The surface this antibody covers on a bacterial DUF6883 domain-containing protein is made of a helix, a neighboring strand and the loops around them. It mixes hydrophobic side chains with charged and polar ones.

Target: MLLENANKAIIDIRKLRDYCLSKSHPRGKHKANVFEKVINLEAKDANKLKVLLYKAVNNSDAKFLTKDNFGSRYQIDFQIENNNKIATIRSLWIVRNEDGIPRLITCYVL

Starting antibody Fv: VH: EVQLQQSGAELVKPGASVKISCKASGYDITNDYMNWVKQSRGKSLEWIGYIIPYNGRTNYNQRFKGKATLTVDKSSSTAYIQLNSLTSEDSAVYYCARERLFSIDGKVYWGQGTSVTVSS VL: DIVMTQTTSSLSASLGDRVTISCRASQDLQEMLNWYQQKPDGTVKLLLYYAKYLYSGVPSRFSGSGSGTDYSLTISNLEPEDIATYYCQQFLPRRWTFGGGTKLEIK

Computed backbone of the complex, before any changes:
């Protein structure tokens, strides 16, 4: 089941460039190391990853995880390819109660 | 390398149906979106829809619902578009275009096009 | 539906020139835009993806720019093989929409 308002999804590029793909971030560096090692994605590729996440939220089934006062949380897993390397990406999203718009929380390589 | 080979030109009468094939070579089509695009003489490219060969899911441009039917045969790595109730307005070149599912480098591969001429 | 507008339908230029082809969208595309080249024989090839990235094998004289609703394709040092029609295309989300095309002619 696709998320409502997926076409309006919001992906903050700083979450990708400065956290998920940042090898210098205290907590994000482990995600960044795996992105680089497994699929050769680095902070300079953040915009490309953003496009793929936007494609994923609009084309992949979402798994409901939990709901609280702020919104409903979902998981979307999708497979990406870079050259001959393939990785499965787990992305976590929140659909806020106030506007029903999906927002990327984080993503990482499984 | 991925290559798409489309079936040959069609000359058909009004009211008939035609089925165009798009065969992938050197690669399994289960990991791609297969898009179809119409181009009438002297006009722009117009998106018809896609089929996801992996699960058979389709998405149609509303203008082509009822006109076009997208299918796939996974065993032969071949995608198809069937056009029904043909009129002169359906005369065009029809392209298949393969979008690599979630490829970082934005891979989109095009077939060579299939000319359909509807003439009485 | 998102409307893609290429206001220049035909462009005439000399070999060696620098040309710019414009594309405007009816809403913010967040750079989810590709550029295609269609040769006179009907062959369609990807030139630039995600607004600005050069596809493998495409000459570096092609470049892309823009954001939001306004995008452009620039061809520097125009060559004879660049005679083609150029289309912008959005893929936001779940469907494709093409611009009207810009036919480039060498005078």
């Amino acid at each position: 089941m696709l998320l409502e308002n997926a076409n309006k999804a919001i992906i903050d590029i700083r979450k990708l460039r400065d956290y998920c793909l940042s090898k210098s971030h205290p907590r994000g560096k482990h995600k960044a190391n795996v992105f680089e090692k497994v699929i050769n994605l680095e902070a300079k590729d953040a915009n490309k990853l953003k496009v793929l996440l936007y494609k994923a939220v609009n084309n992949s089934d979402a798994k409901f995880l939990t709901k609280d006062n702020f919104g409903s949380r979902y998981q979307i897993d999708f497979q990406i390819e870079n050259n001959n390397k393939i990785a499965t990406i787990r992305s976590l999203w929140i659909v806020r109660n106030e506007d029903g718009i999906p927002r990327l929380i984080t993503c990482y390589v499984l | 390398e991925v290559q798409l080979q489309q079936s040959g030109a069609e000359l058909v009468k009004p009211g008939a149906s035609v089925k165009i094939s798009c065969k992938a070579s050197g690669y399994d089509i289960t990991n791609d979106y297969m898009n179809w695009v119409k181009q009438s003489r002297g006009k722009s490219l117009e998106w018809i829809g896609y089929i996801i060969p992996y699960n058979g899911r389709t998405n149609y441009n509303q203008r082509f619902k009822g006109k076009a039917t997208l299918t796939v045969d996974k065993s032969s790595s071949t995608a198809y578009i069937q056009l029904n109730s043909l009129t002169s307005e359906d005369s065009a070149v029809y392209y298949c275009a393969r979008e690599r599912l979630f490829s970082i480098d934005g891979k989109v591969y095009w077939g060579q096009g299939t000319s359909v001429t509807v003439s009485s | 539906d998102i409307v893609m507008t290429q206001t220049t339908s035909s462009l005439s230029a000399s070999l060696g020139d620098r040309v710019t082809i414009s594309c405007r969208a009816s809403q913010d595309l967040q750079e989810m835009l590709n550029w295609y080249q269609q040769k006179p024989d009907g062959t369609v090839k990807l030139l630039l993806y995600y607004a600005k990235y050069l596809y493998s094998g495409v000459p570096s004289r092609f470049s892309g720019s823009g954001s939001g609703t306004d995008y452009s394709l620039t061809i520097s040092n125009l060559e004879p093989e660049d005679i083609a029609t150029y289309y912008c295309q959005q893929f936001l989300p779940r469907r494709w929409t093409f611009g009207g095309g810009t036919k480039l002619e060498i005078k």

Every structure and every effect on binding described here is computed, with nothing measured in the lab. A script picks the substitutions and makes each mutant from the baseline, the best design so far. Antibody residues are marked HC (heavy chain) or LC (light chain), and unmarked residues belong to the target. Numbering runs sequentially along each chain, without an antibody numbering scheme.

## HC L101F

HC L101, in CDR-H3, only grazes the target's Q79. What happens with phenylalanine in its place?

Prediction: The substitution is predicted to boost binding, and it enters the baseline. The ring lies against K55 and N59 on the helix, and the residue makes a backbone hydrogen bond to K55. This fuller contact probably outweighs the salt bridges lost from HC E99 to K55 and from HC R100 to E81.

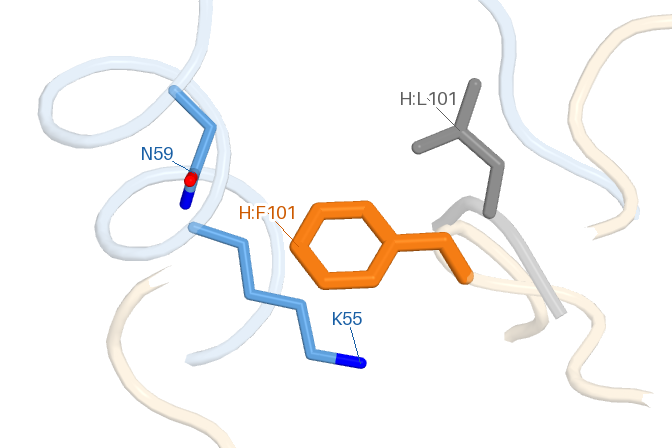
HC L101F beside K55 and N59, with the old side chain gray, the new one orange and target residues blue. Only one of the repeated predictions is pictured each time, with dashes for its possible hydrogen bonds; the text counts only contacts that most of the models share.

## HC I104F

HC I104, also in CDR-H3, nestles among L41, K48, L52 and N82, while its backbone hydrogen-bonds to that of E81. How does phenylalanine fare here?

Prediction: This mutant is expected to be a much weaker binder. The ring reaches L49 and I80 as well, but the backbone bond disappears. Its bulk may push the loop out of line with the strand.

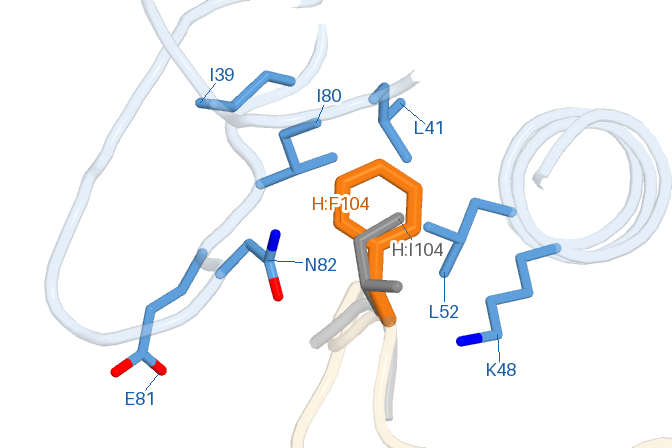
HC I104F among L41, K48, L52, I80, E81 and N82.

## HC I104W

What if tryptophan takes that isoleucine's place against L41, K48, L52 and N82?

Prediction: The predicted effect is negative, so isoleucine stays. The antibody shifts, and tryptophan settles on K48, V51 and L52 with no backbone bond to E81. Both aromatics lose that bond, suggesting a site shaped for a compact side chain.

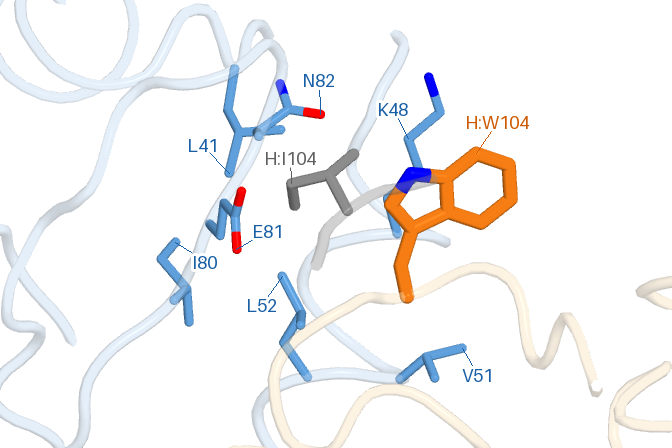
HC I104W with L41, K48, V51, L52 and E81.

## HC I29F + HC Y54S + LC M32V

HC I29 in CDR-H1 brushes E81 and I86, HC Y54 in CDR-H2 has no consistent partner, and LC M32 in CDR-L1 rests on the target's V51 and Y54. What comes of changing all three?

Prediction: The result is a poorer predicted binder. Neither new HC residue holds a contact, and the valine keeps only V51. The antibody moves and HC K107 loses its salt bridge to E81, but no single substitution can be blamed.

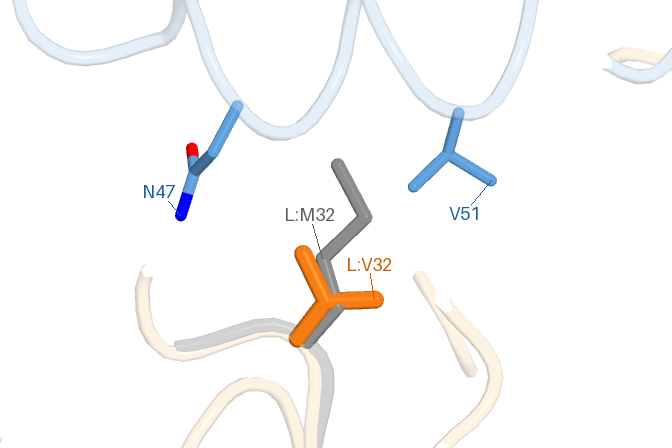
LC M32V near N47 and V51, with the old binder overlaid on the new pose.

## HC F102D

HC F102 in CDR-H3 spans helix and strand, touching K55, A56, F78 and I80 and pairing with the backbone of E81. What does aspartate do here?

Prediction: It is predicted to diminish binding sharply. The antibody can no longer be placed reliably, so there are no new contacts to read. A small, charged group is presumably a poor match for this largely hydrophobic patch.

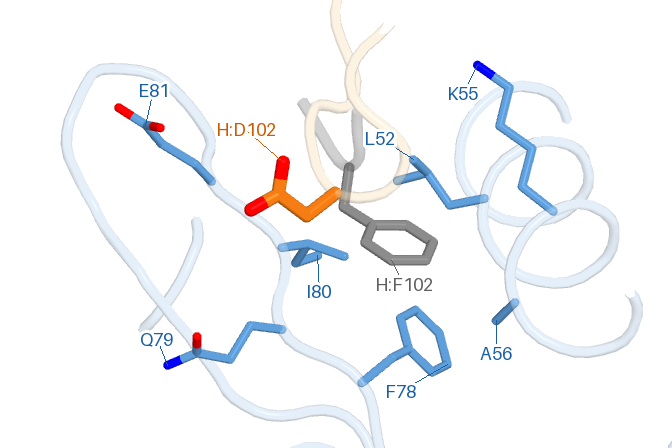
HC F102D with K55, A56, F78, I80 and E81.

## HC S103K

HC S103 in CDR-H3 makes only glancing contact with L52 and E81. How does lysine compare?

Prediction: The mutant is expected to be a weaker binder. Lysine leans on E81, whose salt bridge switches from HC K107 to HC R100. The long side chain may crowd an acid that already has a partner.

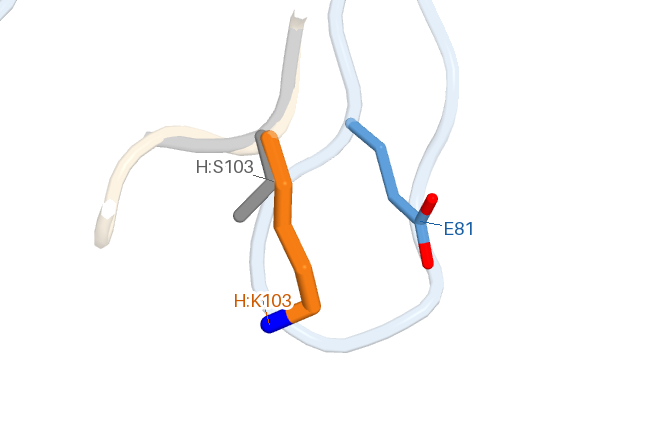
HC S103K next to the target's E81.

## LC R94K

LC R94 in CDR-L3 just reaches N59. Does it matter which positive side chain sits here?

Prediction: Predicted binding is essentially unchanged, and the baseline keeps arginine. Lysine lies more closely against N59, but that contact apparently adds little.

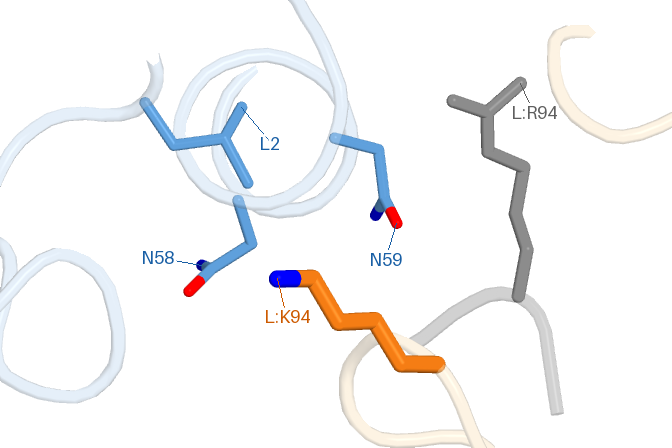
LC R94K near L2, N58 and N59.

## LC Y49D

LC Y49, a framework residue, lies against K48 and hydrogen-bonds to it. What if an aspartate faces that lysine?

Prediction: The predicted effect is strongly negative. Aspartate hardly reaches K48, and HC K107 loses its salt bridge to E81, although HC E99 regains one to K55. An opposite charge seems unable to replace tyrosine's reach and broad surface.

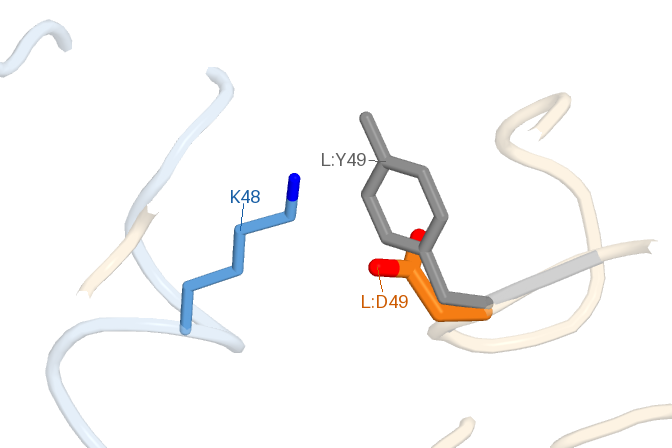
LC Y49D and K48, with the old binder overlaid on the new pose.

## HC F102H

The ring of HC F102 sits against K55, A56, F78 and I80. How does histidine's ring behave there?

Prediction: This is a far poorer predicted binder. Histidine keeps the backbone pairing with E81 but leaves the patch for Q79, hydrogen-bonding to its backbone. Together with the aspartate result, this suggests the position needs a nonpolar side chain.

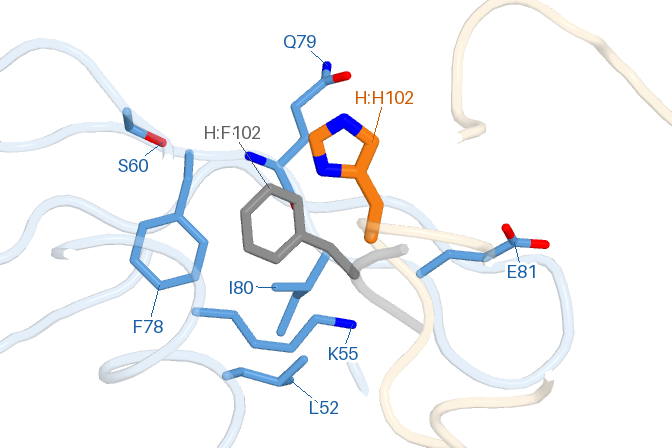
HC F102H with K55, F78, Q79, I80 and E81.

## LC Y50D

LC Y50 in CDR-L2 rests on V51. What follows from trading it for aspartate?

Prediction: The predicted effect is neutral, and tyrosine stays. Aspartate still touches V51, which may be all this position needs to do, though LC L92 loses contact with the target's Y54.

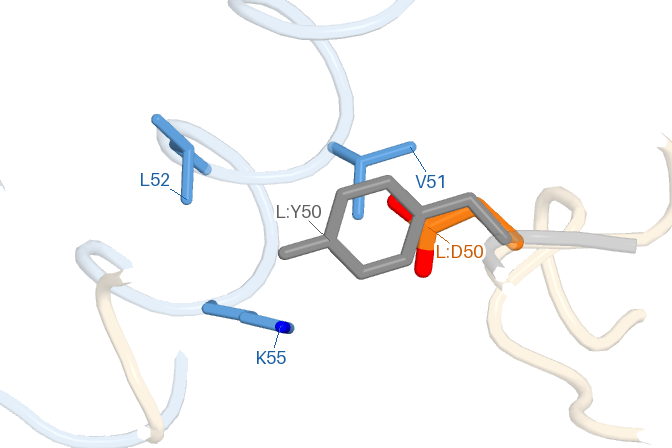
LC Y50D beside V51, L52 and K55.

## LC K52S + LC F91D + LC W96A

LC K52 in CDR-L2 skims N47. In CDR-L3, LC F91 presses on K55, while LC W96 has no lasting target contact. How do these substitutions act together?

Prediction: They are predicted to diminish binding greatly. The aspartate only grazes K55, the serine and alanine find no steady partner, and HC F101 loses its hold on K55. Removing two aromatics might undermine the support for CDR-H3, but the individual effects are not separated.

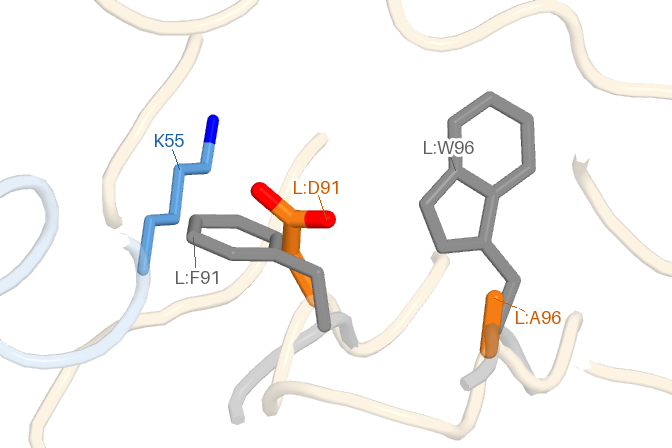
LC F91D + LC W96A and K55, with the old binder overlaid on the new pose.

## HC T30P

HC T30 in CDR-H1 hydrogen-bonds to Q79. What is the effect of proline?

Prediction: The mutant is a better predicted binder, so HC T30P joins HC L101F in the baseline. Proline gives up the hydrogen bond and merely brushes Q79, so the contacts do not explain the gain. Its restricted backbone may steady the loop.

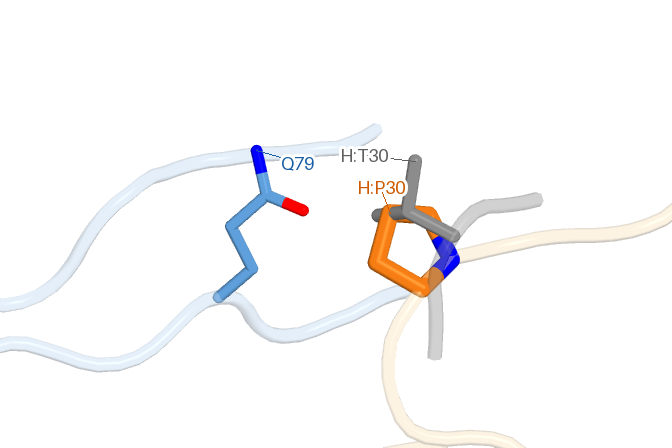
HC T30P next to the target's Q79.

## LC M32V

LC M32 lies on the target's V51 and Y54. What does valine do on its own?

Prediction: Binding is expected to stay about level, so the baseline holds. Valine touches Y54 and K55, while LC Y50 trades K48 for L52 and a hydrogen bond to K55. The rearrangements appear to cancel out.

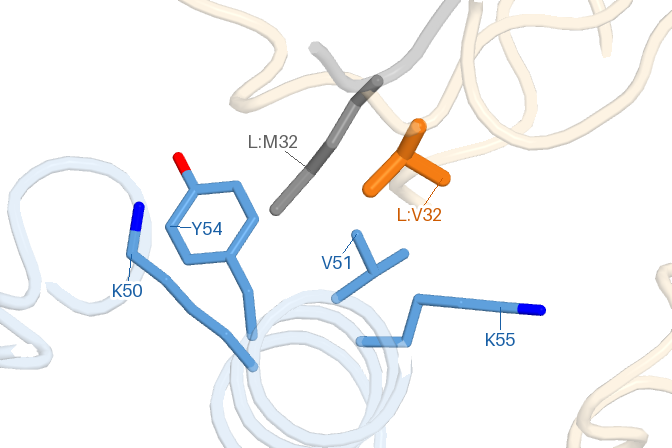
LC M32V with the target's K50, V51, Y54 and K55.

## LC F91D

In this baseline, LC F91 covers V51 and K55. How does aspartate fare as the only substitution?

Prediction: There is little predicted change, and it is not adopted. Aspartate makes only faint contact with K55, while HC D105 gains a salt bridge to K48. The ring seems dispensable here, so its loss alone probably does not explain the earlier LC triple mutant.

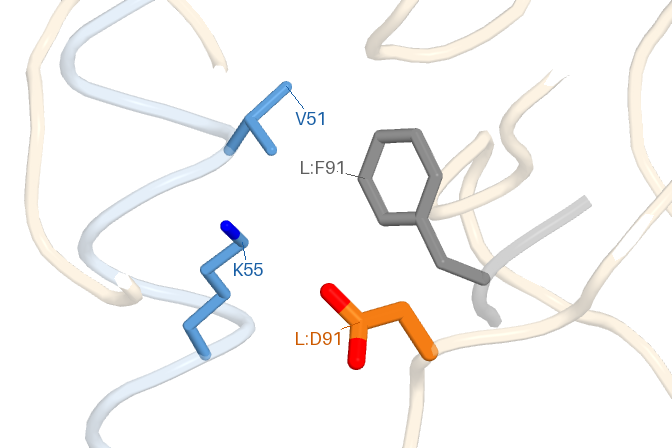
LC F91D beside V51 and K55.

## HC I29F + HC R57N + LC M32V

HC I29 now rests against E81, HC R57 in CDR-H2 has no regular partner, and LC M32 contacts V51 and Y54. What does this combination do?

Prediction: A much weaker binder is expected. The antibody shifts, leaving phenylalanine without a stable contact, asparagine just reaching L2 and valine on V51 alone. Both mutants containing HC I29F move the pose, which makes it a suspect, but it is not tested alone.

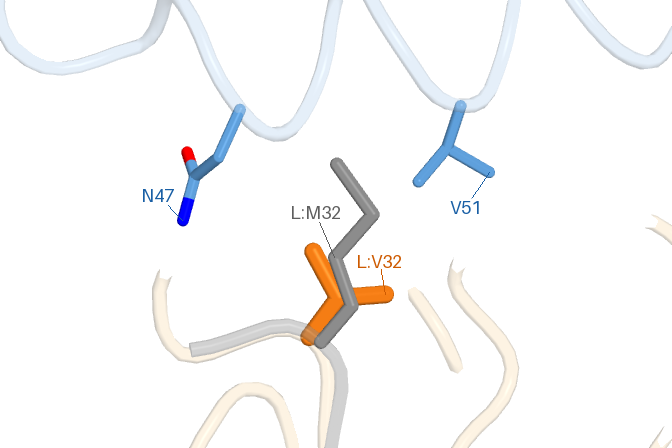
LC M32V by N47 and V51, with the old binder superimposed on the new pose.

## HC F101Y + HC S103D + LC F91N

HC F101 sits on K55 and N59, HC S103 now hydrogen-bonds to E81, and LC F91 touches V51 and K55. What if all three become more polar?

Prediction: Predicted binding is about the same, leaving the baseline in place. Tyrosine keeps the ring's contacts and adds a hydrogen bond to N59, aspartate puts a negative charge beside E81, and asparagine scarcely meets K55. Gains and costs may offset each other.

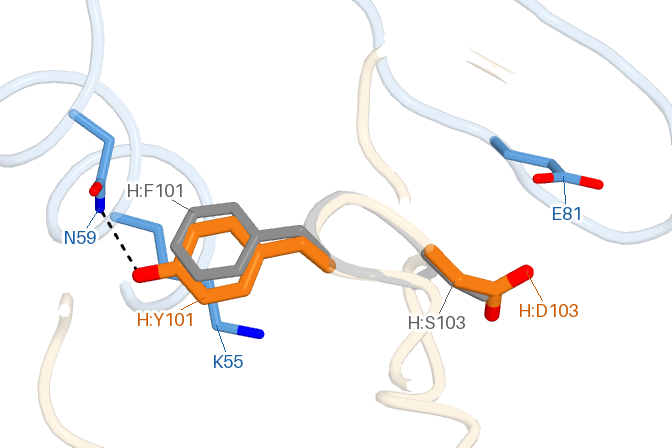
HC F101Y + HC S103D with K55, N59 and E81.

## HC F101W

HC F101 lies against K55 and N59, with a backbone hydrogen bond to K55. How does a larger ring compare?

Prediction: Tryptophan is predicted to diminish binding. It makes the same contacts, but LC M32 and LC F91 both lose V51. The extra bulk may disturb how the neighboring LC meets the helix.

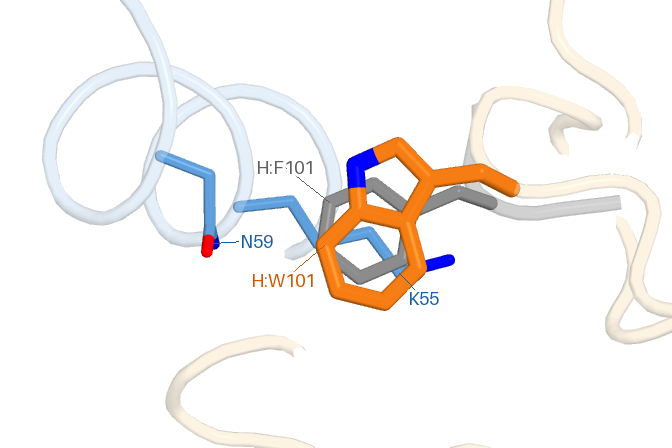
HC F101W beside K55 and N59.

## HC D105N + LC M32V + LC F91D

HC D105 in CDR-H3 sits near E81, another negative charge. LC M32 touches V51 and Y54, and LC F91 touches V51 and K55. What happens when they change together?

Prediction: The predicted effect is positive, and all three enter the baseline. Asparagine hydrogen-bonds to K48, N82 and N83, valine lies on V51 and K55, and LC D91 forms a salt bridge with K55. Each LC substitution is neutral alone, so relief of charge repulsion by HC D105N is a plausible cause. It is never tested alone, however, and the gain may need the combination.

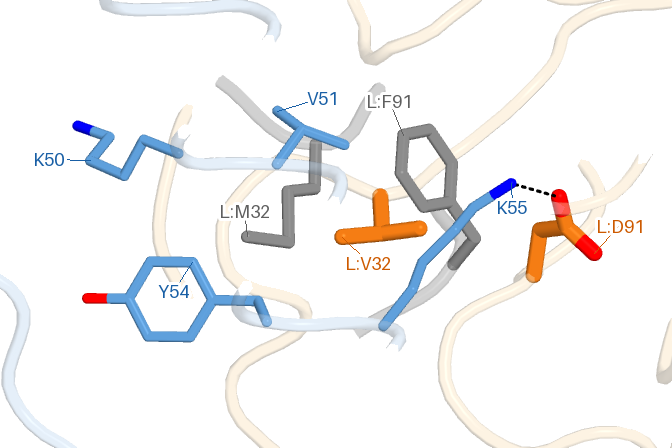
LC M32V + LC F91D with the target's K50, V51, Y54 and K55.

## The resulting design

The best design carries HC T30P + HC L101F + HC D105N + LC M32V + LC F91D. It is a far better predicted binder than the starting antibody, and its interface is modelled with confidence.

Final sequence: VH: EVQLQQSGAELVKPGASVKISCKASGYDIPNDYMNWVKQSRGKSLEWIGYIIPYNGRTNYNQRFKGKATLTVDKSSSTAYIQLNSLTSEDSAVYYCARERFFSINGKVYWGQGTSVTVSS VL: DIVMTQTTSSLSASLGDRVTISCRASQDLQEVLNWYQQKPDGTVKLLLYYAKYLYSGVPSRFSGSGSGTDYSLTISNLEPEDIATYYCQQDLPRRWTFGGGTKLEIK

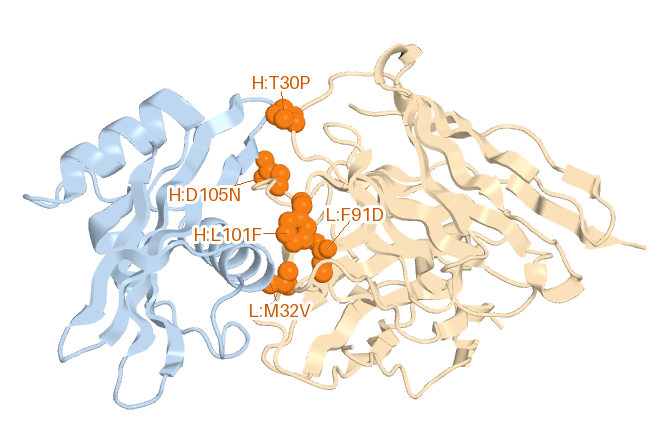
The final complex, with the target pale blue, the binder pale orange and side chains that differ from the start as orange spheres.

## What this target wants

The predictions favor a CDR-H3 that joins helix to strand through closely fitted hydrophobic side chains and backbone hydrogen bonds to E81. That means a single aromatic ring at HC 101 against K55 and N59, phenylalanine at HC 102 against A56, F78 and I80, and isoleucine at HC 104 against L41 and L52.

Around this core, they favor proline at HC 30, a small residue at HC 103 and tyrosine at LC 49 to reach K48. Neutral asparagine at HC 105 is favored together with valine at LC 32 and aspartate at LC 91, facing K55. LC 50 and LC 94 tolerate the substitutions tried.

The predictions argue against polar residues at HC 102, aromatics at HC 104, tryptophan at HC 101 and the combinations containing HC I29F. They also discourage matching charges without regard to fit: lysine at HC 103 and aspartate at LC 49 each face an opposite charge, yet both are predicted to diminish binding.